# Designing a minibinder against a CHAD domain

An arginine projects from a helix at the heart of this binding site, offering a positive charge, hydrogen-bond donors and a long stem to pack against. It belongs to a CHAD domain-containing protein from Thermoleophilia, the target of an 83-residue minibinder. All structures and binding outcomes here come from computation, and none has been measured.

Target sequence: MRGITPKSSFRDAAGRTILTRWREMMSHRDGTLAGDDIEDLHDMRVASRRLRAAMDAFAGAFPERSFARNLKVVKRVTDTLGAARDLDVAVDHLRELLPTLDEADRPGVEGLIARYRAEREGETAHIARLFDRLERDRFGDAFETWIAEHTGVTAKKLNPGPA

Starting binder: QAEVAVNVPLPANAIGKAAEGEVTIDGVTYQALFILAPDDDDDDDDDVALGDIVYYDDEEDDYVILEADVTKNDDGTYTFTVN

Folding the sequences together gives this model.
Amino acid sequence: MRGITPKSSFRDAAGRTILTRWREMMSHRDGTLAGDDIEDLHDMRVASRRLRAAMDAFAGAFPERSFARNLKVVKRVTDTLGAARDLDVAVDHLRELLPTLDEADRPGVEGLIARYRAEREGETAHIARLFDRLERDRFGDAFETWIAEHTGVTAKKLNPGPA
Amino acid sequence: QAEVAVNVPLPANAIGKAAEGEVTIDGVTYQALFILAPDDDDDDDDDVALGDIVYYDDEEDDYVILEADVTKNDDGTYTFTVN
């Protein structure tokens, strides 16, 4: 028994997995840009890593050149989210440190937190600019079309009602 | 709610780290593809690798994609855990 090993089953699995992870990642975009809950950025980064892994696993379903182009875009998304996530982690660490400090040391650490939060706002702008560019280039539509073209899987297939 | 731990022998440097294997869900054994996220040194919050388990559920006539946390074992295999 070979699991998902007939060639047509491989393409179906590829399309479903990649499209699911793409849509999951994009579902966190608005929350990430709003910046109200750091879990949105964390979840978006996790989904982008799973998307990248799915693409690598199913590379054989796609032409090499177009695959490399699309993977490069996905990698850029992961890297951009990572830069913002690093600042969130740093701020959380400093906030955990605050109550352990003598009163005289707290204003300096509060100042550092304020600086990292300002840098974090810059990373939110960077994320926003990245997704604005992807939207203007219609990357999402092109990416989903590319998946459908090579696997037969569309958003309609991914989101079936009771059949 | 189902926890599945599977040892998956993957090459350390495989591009698109994935392997075929078996997963057992509620007493039913499926052939599955186990997908390991690429190693990424930028992930400073996560000591656990990320993975997906993909299989066809012929009873549901549908694909299932399970999110898994992945740990590397001393013998070079990987344990996938579904929470």

That arginine is the target's R50, in a largely helical site that the binder meets with strands and an aspartate-rich loop. Each design adds substitutions to the best binder so far, called the parent sequence. Substitutions always refer to the binder.

## D43P and G51V

Loop residue D43 forms a salt bridge with target R45 and rests against R49. In strand 4, G51 hydrogen-bonds through its backbone to target R50.

The pair is predicted to be helpful, and this design becomes the parent sequence. P43 has no lasting contact, while V51 keeps the backbone bond. The binder shifts, bringing its I35 against target A54 and its D41 into a salt bridge with target R85. These gains may outweigh the lost bridge, though neither substitution can be credited alone.

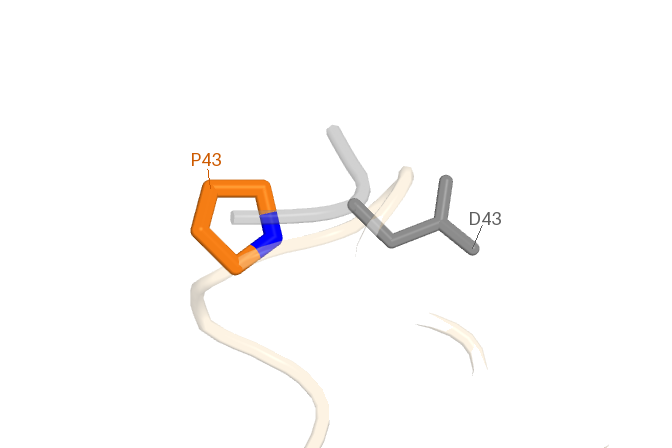
D43P, with the old binder overlaid on the new pose and no target residue near enough to draw; close-ups show old side chains in gray, new ones in orange and target residues in blue. Throughout, dashed lines are the polar contacts of just the one model drawn; the text follows the consensus of the predictions, so the two can differ.

## Q31K and L50A

Q31, in strand 3, grazes target M1 and I4, and L50, in strand 4, lies against target R50.

This design is predicted to destabilize the complex severely and is set aside. K31 leans on target M1, but A50 hardly reaches R50, and the neighboring V51 loses its backbone bond to that arginine. Leucine may support that bond by holding the arginine's stem.

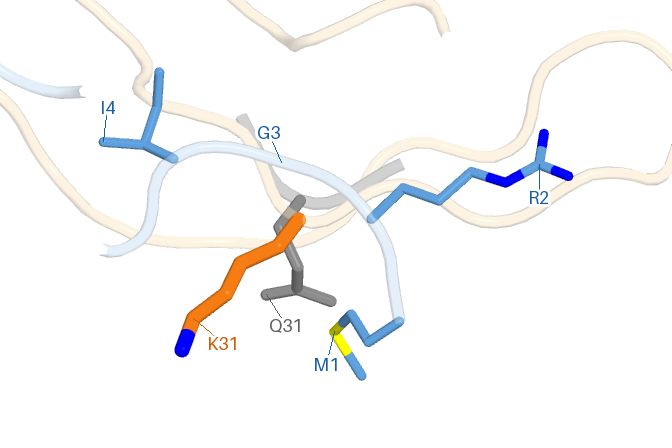
Q31K, with target M1, R2, G3 and I4.

## D52E, D58E and D69P

D52, in strand 4, forms salt bridges with target R21 and R50. Loop residue D58 has no stable contact, and D69, in strand 5, brushes target R50.

The result is far inferior by the score, so the parent sequence stands. E52 bridges only to R21, E58 and P69 make no steady contact, and the shifted binder loses I35's packing on target A53 and A54. Aspartate's shorter reach may be what lets it engage both arginines, although proline could also disturb strand 5.

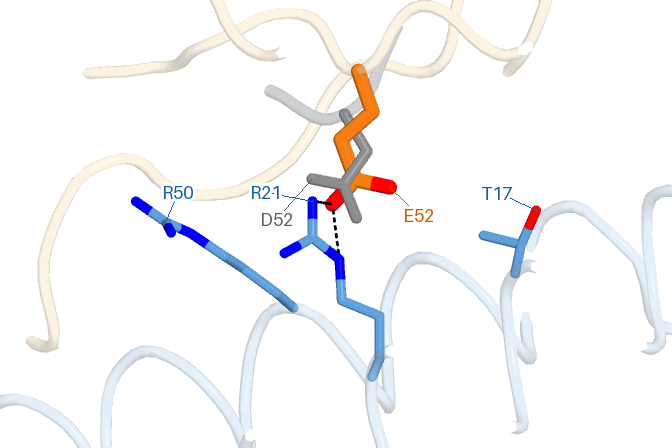
D52E, with target T17, R21 and R50.

## L33F, V51G and I65V

L33, in strand 3, touches target F58. V51 has the backbone bond to target R50, and I65, in strand 5, sits on target T17 and T20.

Together they are predicted to stabilize the complex, and all are carried forward. In a shifted pose, F33 spreads across target S9, F10, A13 and F58. The restored G51 keeps the backbone bond, V65 adds target R16, and binder V54 settles onto target A13 and T17. An aromatic ring filling this mostly nonpolar patch is a plausible source of the gain.

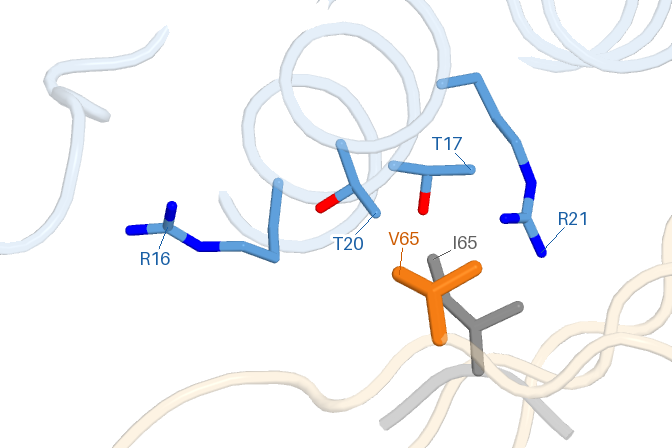
I65V, with target R16, T17, T20 and R21.

## D41E and Y56F

Loop residue D41 has no persistent contact in this parent sequence, while Y56, in strand 4, packs against target I4.

The substitutions are predicted to be harmless but bring no gain, and neither is kept. E41 and F56 both lack steady contacts, suggesting that the contact with I4 matters little.

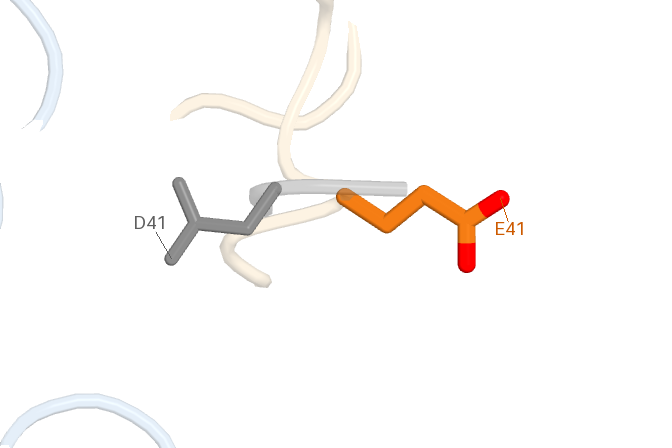
D41E, with the old binder overlaid on the new pose and no target residue near enough to draw.

## A18G, D41G and V65H

Loop residue A18 touches target A57 and F58, D41 has no steady partner, and V65 covers target R16, T17 and T20.

This combination is predicted to be very harmful and is dropped. G18 only skims A57, G41 stays unengaged, H65 loses T20, and binder V54 leaves target A13 and T17. Removing a methyl group and introducing a bulkier, polar ring probably loosens the nonpolar packing.

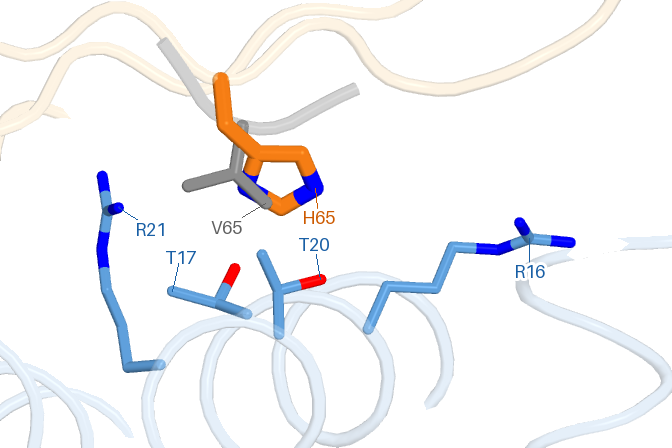
V65H, with target R16, T17, T20 and R21.

## F33L and D62Q

F33 contacts target S9, F10, A13 and F58. D62, in strand 5, forms a salt bridge with target R16 and rests on K156.

By the score, this design is greatly inferior, leaving the parent sequence unchanged. L33 reaches only F58, and neutral Q62 offers R16 a hydrogen bond in place of the salt bridge. Lost packing and lost charge pairing could each contribute.

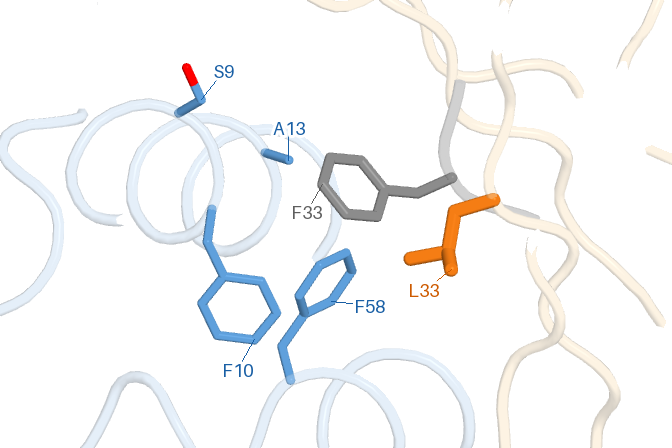
F33L, with target S9, F10, A13 and F58.

## D39E, D62E and Y63L

Loop residue D39 grazes target R49, and D62 meets target R16 and K156. Y63, in strand 5, hydrogen-bonds to the backbone of target S9 and lies across S9, D12, A13 and R16.

A large destabilization of the complex is predicted, and the design is discarded. The pose moves, and neither glutamate holds a contact. L63 retains D12, A13 and R16 but loses S9, having neither tyrosine's reach nor its hydroxyl. That loss and the missing salt bridge are both likely costs.

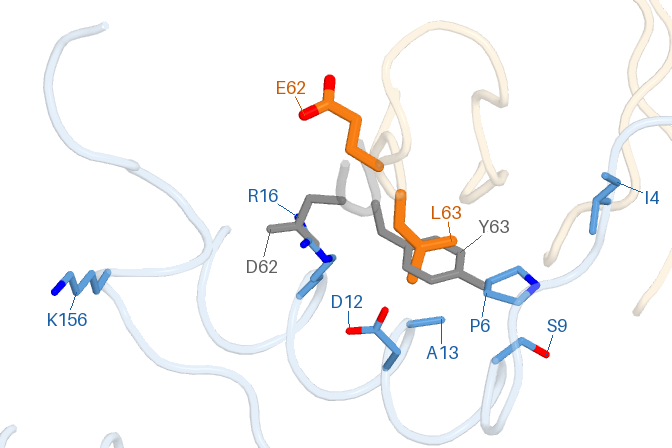
Y63L and D62E, with target residues including S9, D12, A13, R16 and K156.

## L10F, A18L and D44K

Loop residues L10 and D44 make no steady contact with the target. A18 lies against target A57 and F58.

The design is superior by the score and becomes the parent sequence. L18 keeps both contacts and extends to target F10, while binder A37 gains contact with target R50. The binder's new F10 and K44 stay unengaged. Leucine's fuller coverage of the aromatic patch is the most direct explanation, though indirect help from the others remains possible.

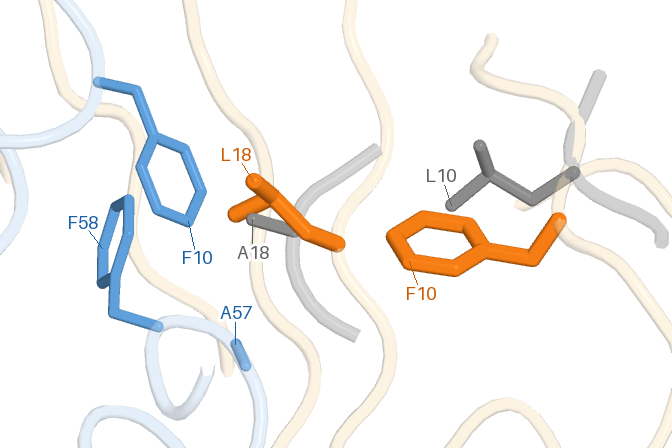
A18L and L10F, with target F10, A57 and F58.

## Q31P, D47N and V54I

Q31 and loop residue D47 have no stable contacts here. V54, in strand 4, rests on target A13 and T17.

These substitutions are predicted to be harmless, with no advantage, so the parent sequence stays. P31 and N47 remain unengaged. I54 additionally reaches target F58, but binder I35 loses target A53 and F58, and G51 loses its bond to target R50. The gains and losses may cancel.

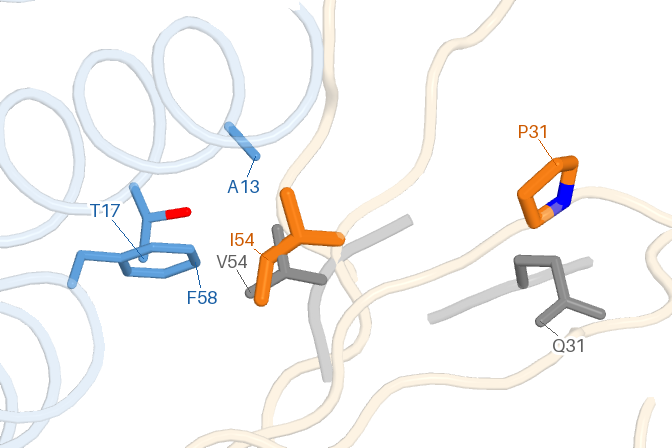
V54I and Q31P, with target A13, T17 and F58.

## D39P and E67D

D39 brushes target R49. E67, in strand 5, packs against target R21 and R50 and forms a salt bridge with R21, close to the like charge of target E24.

The score is essentially level, and the pair is not adopted. Despite a shift in pose, P39 still brushes R49, and D67 keeps the bridge and the R50 contact. Either acidic side chain seems able to serve at 67.

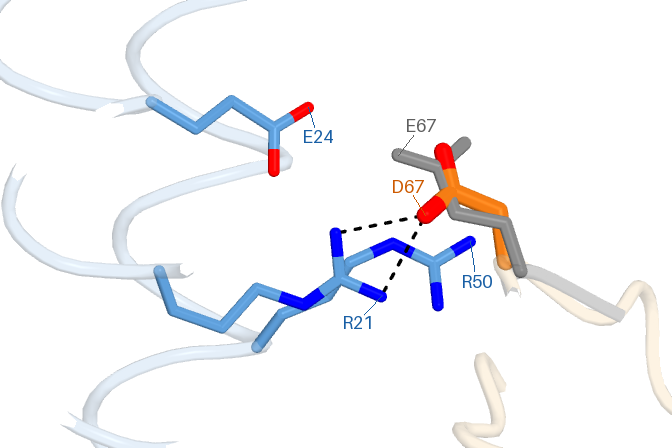
E67D, with target R21, E24 and R50.

## D62E, Y63W and E67D

D62 pairs with target R16, Y63 covers target S9, D12, A13 and R16, and E67 engages target R21 and R50.

This set is predicted to be harmful and is not retained. Both salt bridges survive, and W63 keeps tyrosine's packing while hydrogen-bonding to target S9 and R16. However, binder V54 loses target A13, and binder A37 loses target R50. Since E67D was tolerated earlier, suspicion falls on 62 and 63, but the contacts offer no clear cause.

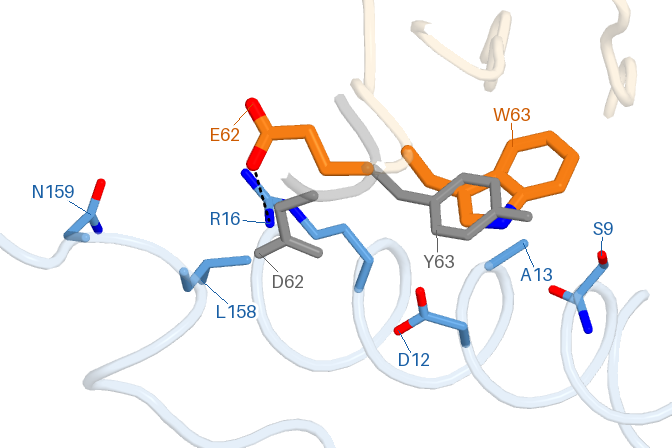
Y63W and D62E, with target S9, D12, A13, R16, L158 and N159.

## D42G, V54I and D62E

Loop residue D42 has no lasting contact, V54 sits on target A13 and T17, and D62 bridges to target R16.

The changes are predicted to destabilize the complex, and the parent sequence remains. The contacts are unchanged and do not explain the decline. D62E recurs in inferior designs, hinting that aspartate fits better, but it is never tested alone.

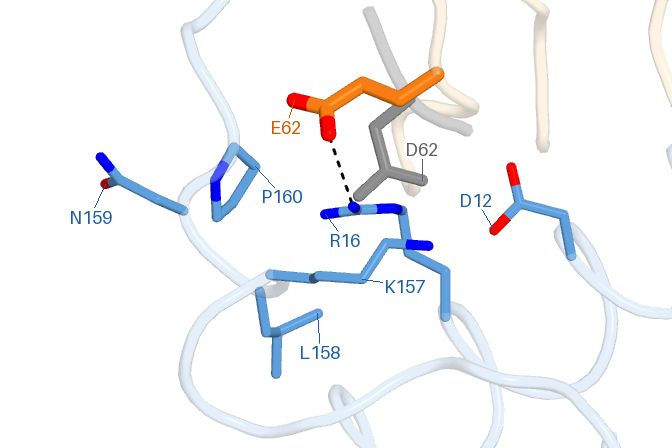
D62E, with target residues including D12, R16, L158 and N159.

## L18A and F34L

L18 packs against target F10, A57 and F58. F34, in strand 3, has no steady target contact.

The pair proves inferior by the score and is left behind. A18 touches only A57, and L34 remains unengaged. Losing both target phenylalanines supports the case for leucine at 18, although F34L could affect the binder's own fold.

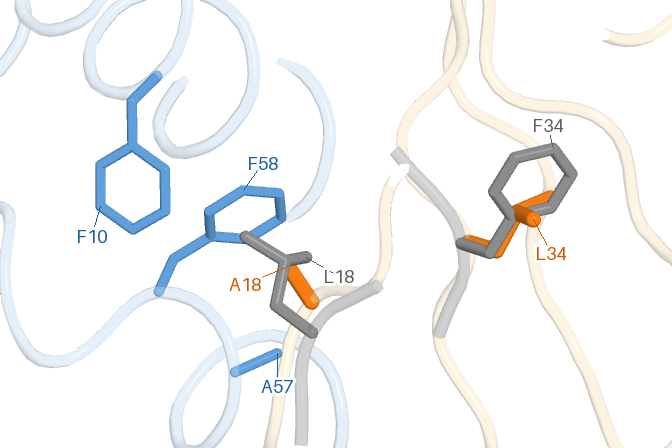
L18A and F34L, with target F10, A57 and F58.

## K17F, A37L and D52M

Loop residue K17 skims target A57, A37 in strand 3 touches target R50, and D52 bridges to target R21 and R50.

This design is predicted to be strongly harmful and is not kept. F17 still only skims A57, and M52 packs on target T17 and R21 without salt bridges. L37 spreads onto target A53 and A54, which binder I35 loses as the pose shifts. Removing the charge and crowding out I35 are both plausible causes.

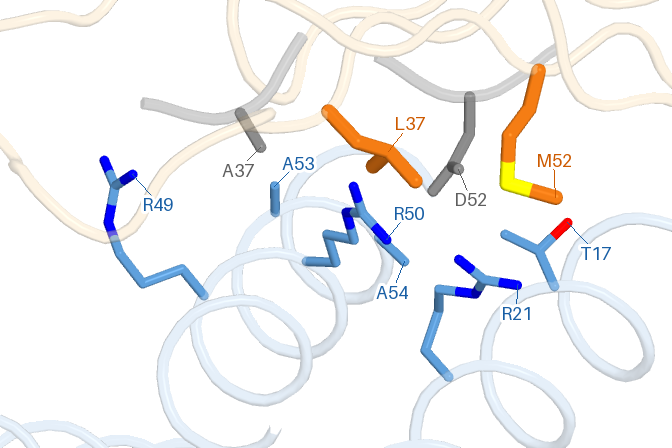
A37L and D52M, with target T17, R21, R49, R50, A53 and A54.

## The best design

The best binder combines L10F, A18L, L33F, D43P, D44K and I65V. It is far superior to the start by the score, and its interface is predicted with confidence.

Final binder: QAEVAVNVPFPANAIGKLAEGEVTIDGVTYQAFFILAPDDDDPKDDDVALGDIVYYDDEEDDYVVLEADVTKNDDGTYTFTVN

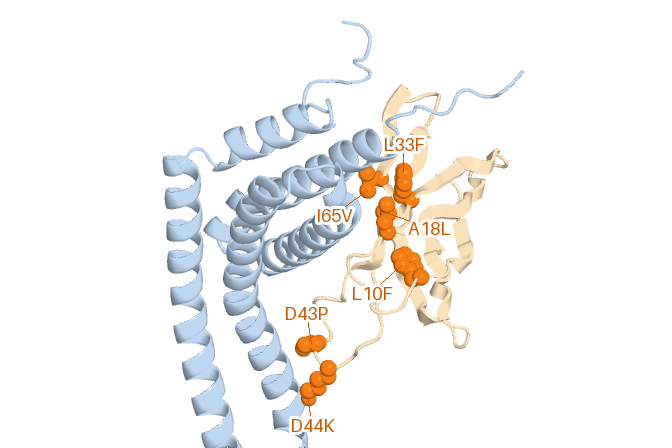
The final complex, with the target in pale blue, the binder in pale orange and side chains that differ from the start as orange spheres.

## What this target wants from a binder

Because substitutions came in groups, these preferences are inferences. The predictions favor substantial nonpolar side chains over the target's F10, A13, A57 and F58 patch, especially binder L18 and F33, with I35 extending the packing to target A53 and A54. Binder V54 and V65 cover target T17, while Y63 lies along the helix from target S9 to R16.

For the arginines, the predictions favor well-placed acids: binder D52 between target R21 and R50, D62 at target R16, and glutamate or aspartate at 67 beside target R21. Binder L50 and the backbone of G51 also hold target R50. The acidic loop reaches target R45 and R85, but its contacts vary between designs.

The predictions argue against shrinking binder residues 18, 33 or 50, lengthening or neutralizing D52 or D62, replacing Y63, and adding bulk at 37 or 65. They favor filling the nonpolar patch while keeping the neighboring packing and salt bridges in place.